# Shaping a nanobody against a GIY-YIG nuclease family protein

A phenylalanine at the very end of a helix, just before the chain turns into a loop, is the most distinctive residue of this site. It belongs to our target, a GIY-YIG nuclease family protein from Alphaproteobacteria.

Target sequence: MNKDDRKAAITAYKERKPKAAIYAIRCTAADALWVGPTLNPDSVQNRIWFTLRFGNHPNRDLQQAWTAHGADAFAIETLELFEPDADRYLRDNQLKDRAAHWRSKLDARPV

Starting nanobody (VHH): QLQLVESGGGLVQAGGSLRLSCTASGFTGAMGWFRQGPGKEREFVASINGDGSTTYYADSVKGRFTISRDNAKNTLYLQMNSLKSEDTAVYYCAANEVKWDYDIDDYTITVYWGKGTRVTVSS

Co-folded model of the target and the binder:
């Protein structure tokens, strides 16, 4: 990799627009809804589905519904996409506040 | 650092049986088995929760494979019965560590993999 290629790669990395999301997991068979935040919206389904398949998701309610009904009863959707704050403290509060807003609006459980 | 060591693979004729073992020193969370056949993606086989009370199986192995664990020995097992040529693969032990990250109010997930043990089923 020459000097110009390396500089371009660093610049592209710094200029990428990070995205955060509030997502909802729905189990139609249990008429249940869970809402949570993520800084990694592109991977959040794979992460959660992988953990539920292993049987070790920390949310006992969610894990029990998965065990009872299986993957075919579950869906995930994005409720909100937004640009996270560059300041870590403000970002973490933003994630918390936006997730709480959607949980209240939808009468949803935390993930 | 968690280390997963599989054993028990080998050559077996169709209809036969093998028992795979995986040692995982000090790990008490959920564990499982995955496999990768020639030219294929790694696929889920079976998993078991930390205390051994709940198991999951891929449809292709239900009724033929049994996952179990002995937490006193830090060992995960996969009993494979009625083996078919389609079961030929490298079998990987996996451990899934999930921690709540208070900095982002979300989970941090780490998956540990063994190096694999080869199972060959001849017709």
């Amino acid at each position: 990799m020459n000097k110009d290629d390396r500089k371009a790669a660093i610049t592209a990395y710094k200029e990428r627009k990070p995205k955060a999301a509030i997502y909802a997991i729905r189990c139609t068979a249990a008429d249940a809804l869970w809402v949570g935040p993520t800084l990694n919206p592109d991977s959040v389904q794979n992460r959660i589905w992988f953990t539920l398949r292993f049987g070790n998701h920390p949310n006992r309610d969610l894990q029990q519904a998965w065990t009872a009904h299986g993957a075919d009863a579950f869906a995930i959707e994005t409720l909100e996409l937004f640009e996270p704050d560059a300041d870590r403290y403000l970002r973490d509060n933003q994630l918390k506040d936006r997730a709480a807003h959607w949980r209240s609006k939808l009468d949803a459980r935390p993930v | 650092q968690l280390q997963l060591v599989e054993s028990g693979g080998g050559l077996v004729q169709a209809g036969g049986s093998l028992r795979l073992s995986c040692t995982a020193s000090g790990f008490t969370g959920a564990m499982g088995w995955f496999r990768q056949g020639p030219g294929k993606e790694r696929e889920f086989v079976a998993s078991i929760n930390g205390d051994g009370s709940t198991t999951y199986y891929a449809d292709s192995v239900k009724g033929r494979f049994t996952i179990s664990r002995d937490n006193a020995k830090n060992t995960l097992y996969l009993q494979m019965n009625s083996l078919k040529s389609e079961d030929t693969a490298v079998y990987y032990c996996a451990a899934n560590e999930v921690k709540w990250d208070y900095d982002i109010d979300d989970y941090t997930i780490t998956v540990y993999w063994g190096k694999g043990t080869r199972v060959t089923v001849s017709s």

All structures and binding outcomes here come from a model's predictions, and none from an experiment. Residues are numbered sequentially along each chain, with no antibody numbering scheme. Each mutant is built on and compared with the baseline, the best design so far. At the outset, the model cannot place the nanobody on the target with confidence.

## Mutant 1: S47E/Y107H

The binder's Ser47, just before CDR2, becomes glutamate, and Tyr107 in CDR3 becomes histidine. Neither has reliable contacts in the starting design. Predicted binding is weaker. The mutant also lacks a settled position, so we cannot tell whether the added charge or the smaller ring is responsible.

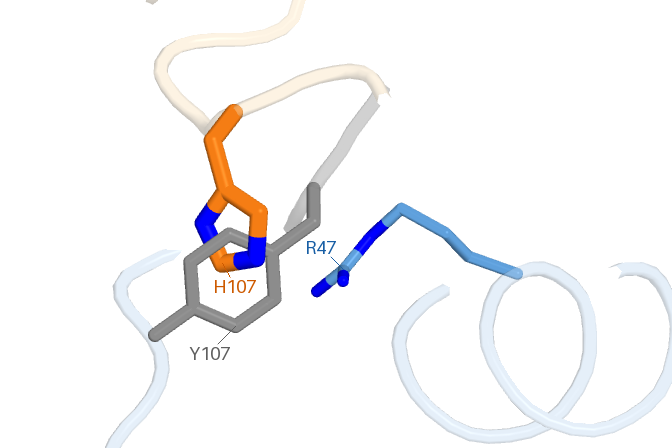
Y107H near target Arg47, with the old binder laid onto the new pose, the old side chain gray, the new one orange and the target blue. In every panel, a dashed line is a polar contact in that particular model; only those that persist from model to model count as bonds in the text.

## Mutant 2: Y102D

Aspartate replaces Tyr102 in the binder's CDR3, another residue with no known partner. Predicted affinity stays about the same, and the starting design remains the baseline. Asp102 grazes target Lys96. Their charges are complementary, but so light a contact may be worth little.

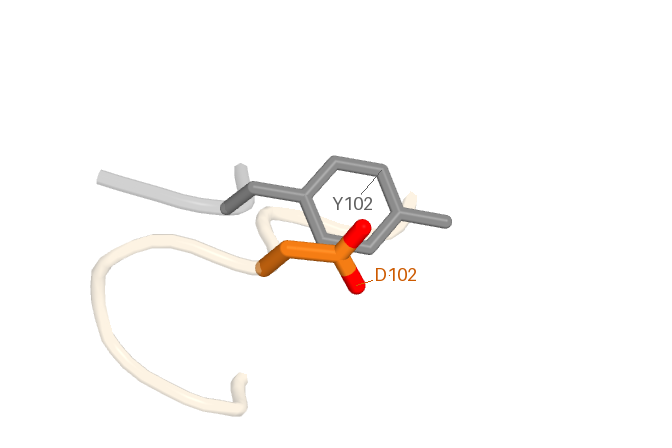
Y102D, with no target residue near enough to be drawn.

## Mutant 3: N96F/I109T

Two CDR3 residues without established contacts change: Asn96 to a bulky phenylalanine, and Ile109 to a smaller, more polar threonine. By the model, this mutant is less likely to bind. Its placement is too uncertain to explain the result or separate the substitutions.

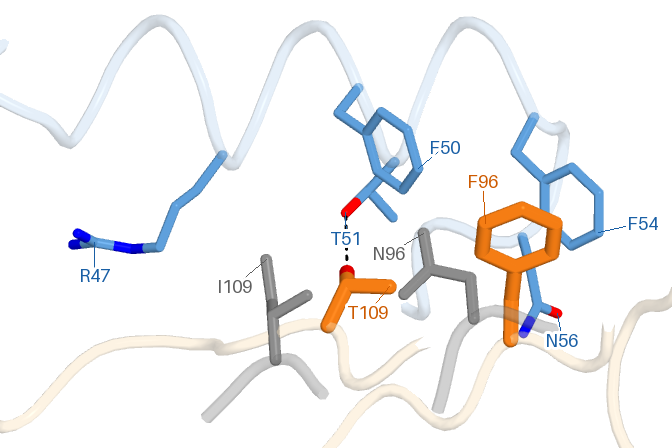
N96F/I109T with target Arg47, Phe50, Thr51, Phe54 and Asn56.

## Mutant 4: S47T/N96R

The binder's Ser47 gains a methyl group as threonine, while Asn96 becomes a long, positively charged arginine. Again there are no dependable starting contacts. The result is a predicted loss, and no trustworthy complex emerges to show why.

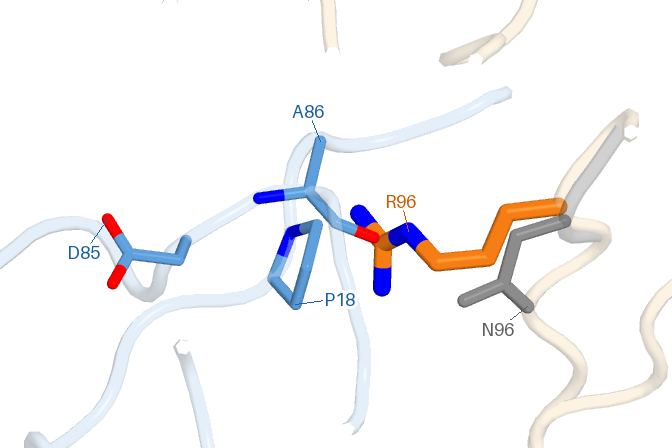
N96R near target Pro18, Asp85 and Ala86, with the old binder laid onto the new pose.

## Mutant 5: N49T/T108S

Asn49 in CDR2 becomes threonine and Thr108 in CDR3 becomes serine, both at positions with no assigned partner. Predicted affinity rises, and the pair is carried into a new baseline.

Thr49 only brushes target Gly55, and Ser108 makes no consistent contact with the target. The benefit may be indirect, through the conformations these loops prefer, and neither substitution can take sole credit. The nanobody now has a defined position, against the target helix ending at Phe54 and the loop beyond it.

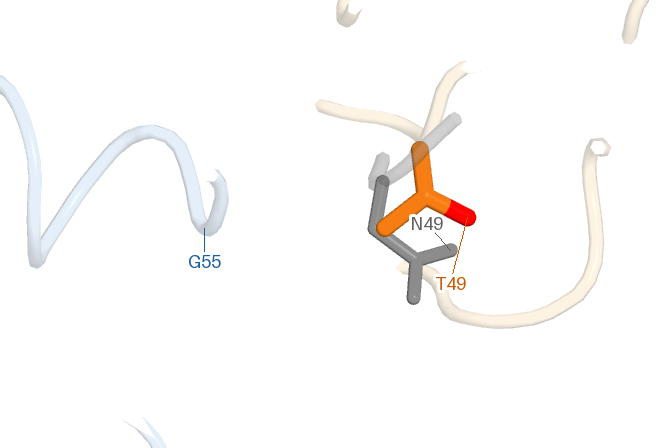
N49T beside target Gly55.

## Mutant 6: A30V/N96I

Ala30 in CDR1 becomes valine and Asn96 becomes isoleucine. In the baseline, both rest against target Phe54 and Asn56. The binder's Asn96 also touches target Phe50 and hydrogen-bonds to Asn56 through both backbone and side chain.

The modelled interaction gets much weaker, and the nanobody can no longer be placed reliably. Isoleucine cannot reproduce the amide's hydrogen bonding, and two branched side chains may crowd the same patch. Either substitution could be the cause.

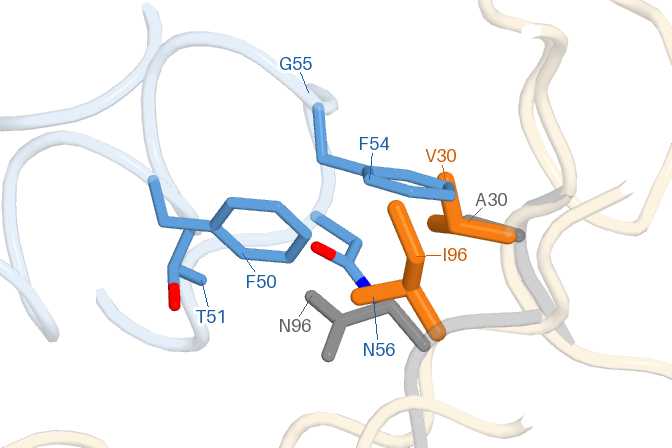
A30V/N96I laid onto the earlier design's pose, with target Phe50, Phe54 and Asn56 among the residues drawn.

## Mutant 7: Y102D

The tyrosine-to-aspartate substitution returns on the current baseline, where the binder's Tyr102 lightly touches target Lys96. Predicted binding is stronger, and Y102D joins N49T/T108S.

Asp102 now hydrogen-bonds to target Lys96 through its backbone, while the neighbouring binder Asp103 loses a salt bridge with target Arg88. Replacing the ring with a small acid may let the loop settle nearer the lysine. Since the same change was neutral earlier, its value seems to depend on the rest of the binder being seated.

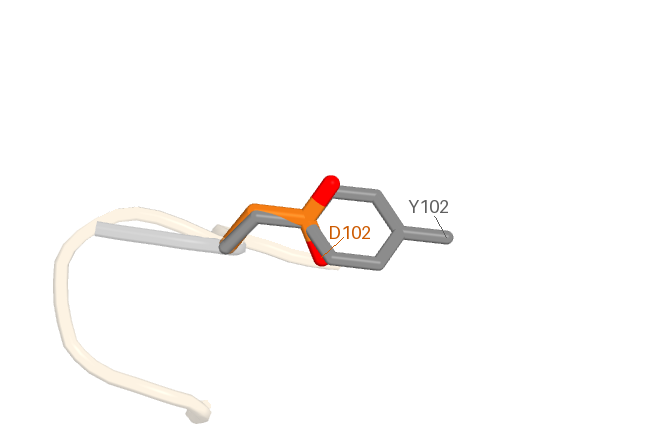
Y102D in close-up, with no target residue within drawing distance.

## Mutant 8: A95Q/I109F

Ala95, at the base of CDR3, becomes glutamine, and Ile109 becomes phenylalanine. The alanine just reaches target Phe54, and the isoleucine lies against target Arg47. Predicted affinity falls.

Gln95 still only grazes target Phe54, whereas Phe109 contacts both Arg47 and Phe50 of the target. The salt bridge from binder Asp103 to target Arg88 returns. However, binder Ala94 comes off target Phe54, and binder Tyr107 loses hydrogen bonds to target Arg47 and His57. Extra bulk at either position may disturb more than it adds.

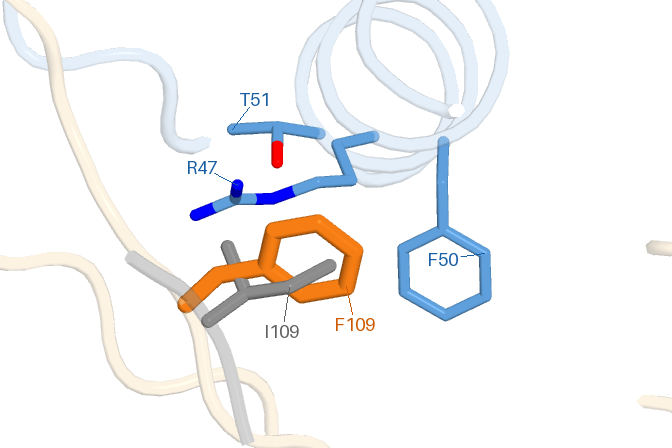
I109F with target Arg47, Phe50 and Thr51.

## Mutant 9: S47W

Tryptophan replaces the binder's Ser47, which sits against target Phe54 and hydrogen-bonds to the backbone of Arg53 and Phe54. There is a large predicted loss, with no convincing placement left. Backbone carbonyls at the end of a helix are natural partners for a small hydroxyl, and an indole probably cannot fit in its place.

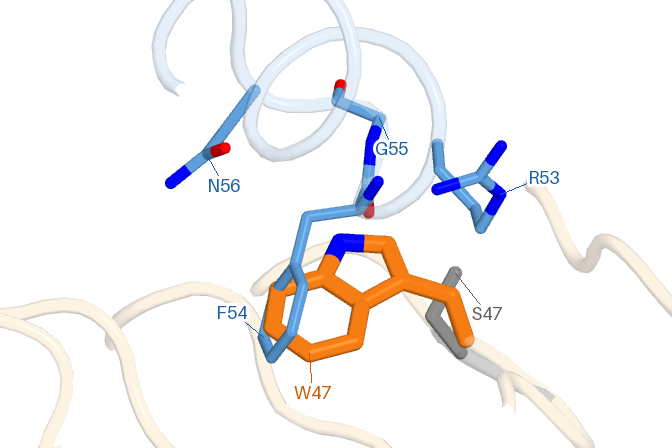
S47W laid onto the earlier design's pose, beside target Arg53, Phe54, Gly55 and Asn56.

## Mutant 10: G32Y

The binder's Gly32, just after CDR1 and in glancing contact with target Phe54, becomes tyrosine. Predicted binding is far weaker, and the model no longer settles on a complex. Glycine's contribution is probably space: having no side chain leaves room for the target's ring.

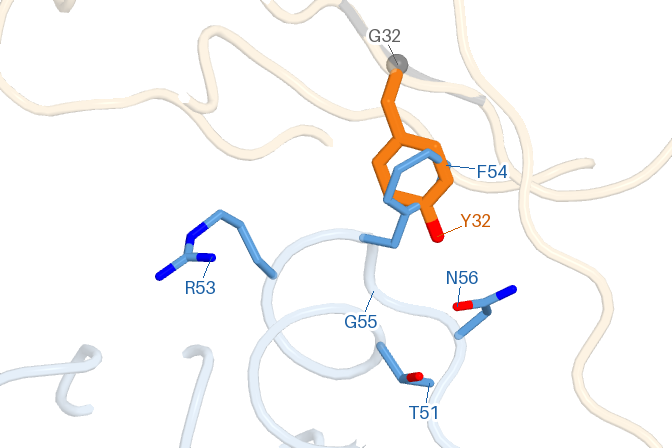
G32Y laid onto the earlier design's pose, with target Phe54 and its neighbours.

## Mutant 11: Y107S

The binder's Tyr107 is cut back to serine. The tyrosine lies against target Arg47, Thr51, His57 and Pro58, hydrogen-bonds to Arg47 and His57, and also bonds to Arg47 through its own backbone.

Predicted affinity falls sharply, and the mutant's position becomes uncertain. Serine keeps a hydroxyl but presumably lacks the reach and surface to span the target's helix and loop.

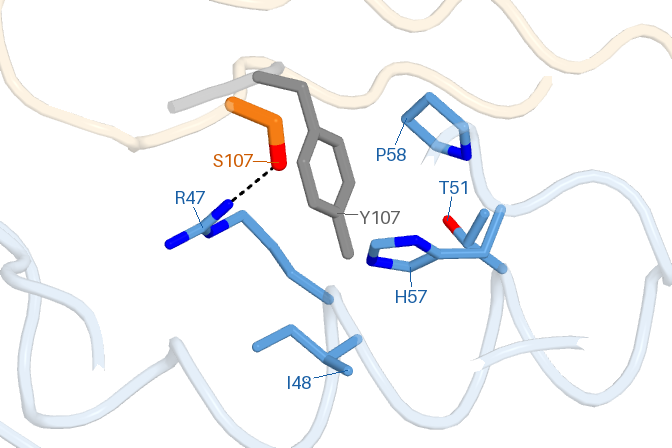
Y107S with target Arg47, Ile48, Thr51, His57 and Pro58.

## Mutant 12: I48L/D103P

The binder's Ile48, which skims target Phe54, becomes leucine. Its Asp103, close to the like charge of target Asp92, becomes proline. The model finds this mutant much less likely to bind.

Leu48 keeps the faint contact, and Pro103 brushes target Asp92 and Lys96. Binder Asp102 loses its backbone bond to target Lys96, and binder Tyr107 leaves target Thr51. Proline removes the charge repulsion but may force an unsuitable shape on CDR3, although the leucine could also contribute.

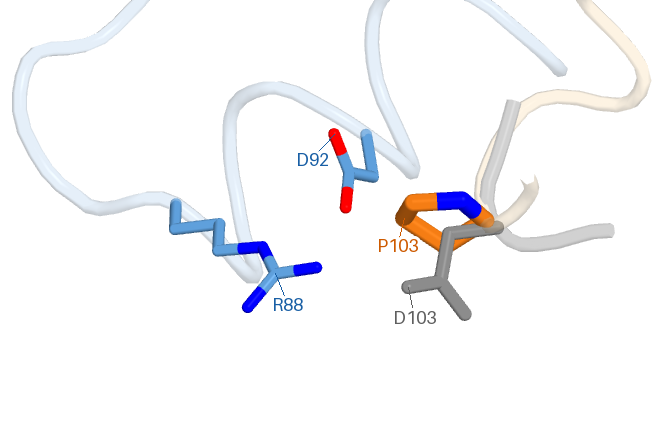
D103P with target Arg88 and Asp92.

## Mutant 13: I109M

The binder's Ile109, resting on target Arg47, becomes an unbranched, flexible methionine. The modelled interaction gets stronger, and I109M enters the baseline.

Met109 contacts both Arg47 and Phe50 of the target. Nearby, binder Tyr107 trades its side-chain hydrogen bonds with target Arg47 and His57 for bonds to the Arg47 backbone and Thr51. Phenylalanine at 109 also reached Phe50, so that contact does not guarantee a predicted gain. Methionine may simply fit more easily, though the accompanying A95Q clouds the comparison.

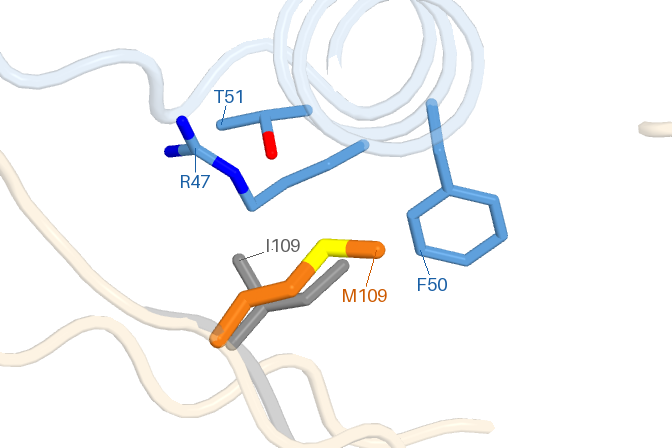
I109M with target Arg47, Phe50 and Thr51.

## Mutant 14: G32W/Y56S

The binder's Gly32, still grazing target Phe54, becomes tryptophan. Its Tyr56, which lies on target Gly55 and Thr67 from the far end of CDR2, becomes serine. The predicted loss is large, and no reliable arrangement remains. Crowding at position 32 would agree with G32Y, so the cost of removing the Tyr56 ring stays unknown.

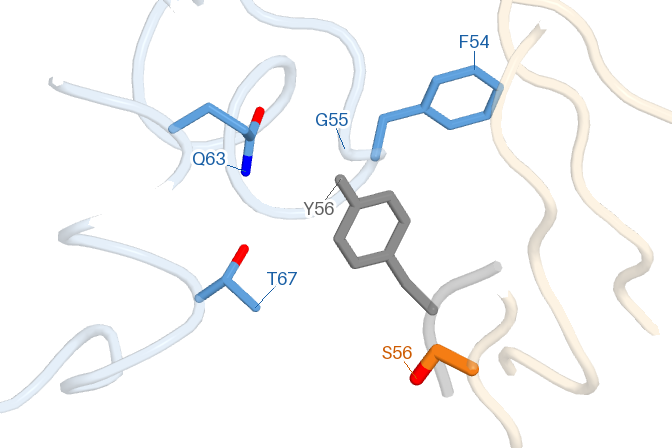
Y56S with target Phe54, Gly55, Gln63 and Thr67.

## Mutant 15: Y107E

Glutamate replaces the binder's Tyr107, which spans target Arg47, Thr51, His57 and Pro58. The modelled interaction becomes far weaker.

Glu107 keeps the backbone bond to target Arg47, touches His57 and Pro58, and hydrogen-bonds to His57. It gives up the packing against target Arg47 and Thr51, along with the tyrosine's side-chain bonds there. Elsewhere, binder Asn96 leaves target Phe50, binder Asp102 loses its bond to target Lys96, and binder Asp103 moves away from target Asp92. An acid near arginine looks attractive, but as with serine, a polar group apparently cannot stand in for the broad ring.

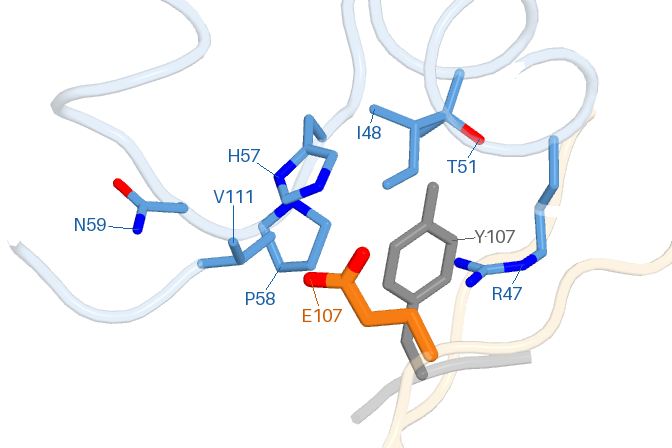
Y107E with target residues including Arg47, Thr51, His57 and Pro58.

## Mutant 16: N96Y

Tyrosine replaces the binder's Asn96, which nestles against target Phe50, Phe54 and Asn56 and hydrogen-bonds to the last. Predicted affinity drops steeply, and the model loses confidence in the placement. This isolated change suggests that the position needs a compact polar side chain. The phenylalanine, arginine and isoleucine mutants agree, although each carried a second substitution.

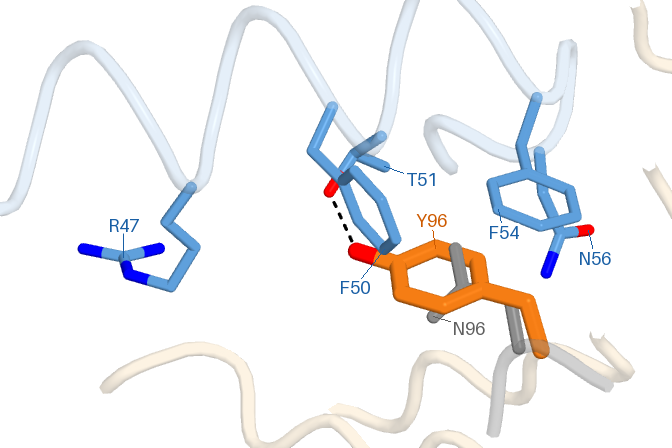
N96Y laid onto the earlier design's pose, with target Arg47, Phe50, Thr51, Phe54 and Asn56.

## The final design and what the target wants

The best design is mutant 13, carrying N49T/Y102D/T108S/I109M. Its predicted binding is far stronger than the starting design's, though the model is only moderately confident of the interface.

Final sequence: QLQLVESGGGLVQAGGSLRLSCTASGFTGAMGWFRQGPGKEREFVASITGDGSTTYYADSVKGRFTISRDNAKNTLYLQMNSLKSEDTAVYYCAANEVKWDDDIDDYSMTVYWGKGTRVTVSS

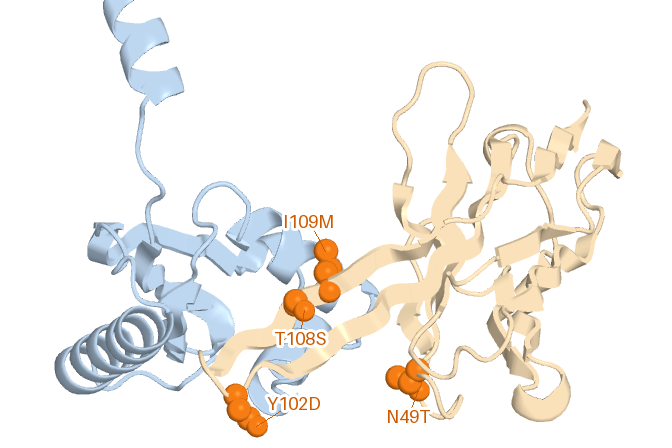
The final complex, with the target pale blue, the binder pale orange and the side chains that differ from the start as orange spheres.

The predictions favor a binder that surrounds target Phe50 and Phe54 while leaving them room. The binder's Phe34 touches both rings, and its hydrophobic Met109, Val111 and Trp113 cover Phe50. Around target Phe54, the preferred binder residues are mostly small: Ala30, Gly32 and Ala94, with Ser47 bonding to the Phe54 backbone and Asn96 to target Asn56. Binder Phe44 and Tyr56 flank this patch, on target Arg53 and on Gly55 and Thr67 respectively.

In CDR3, the model prefers tyrosine at 107 to bridge the target's helix and loop, and a flexible hydrophobic residue at 109. Once the binder is seated, it favors aspartate at 102, whose backbone meets target Lys96. Other contacts are present but untested: binder Asp106 forms a salt bridge with target Arg47, binder Val98 and Trp100 lie on target Pro58, and binder Ile104 rests on target Asp92 and Leu95.

The predictions argue against bulky side chains at binder positions 32, 47 and 96, against removing the ring at 107 and, less certainly, against proline at 103. Even a position that hardly touches this target may have no room for a larger side chain.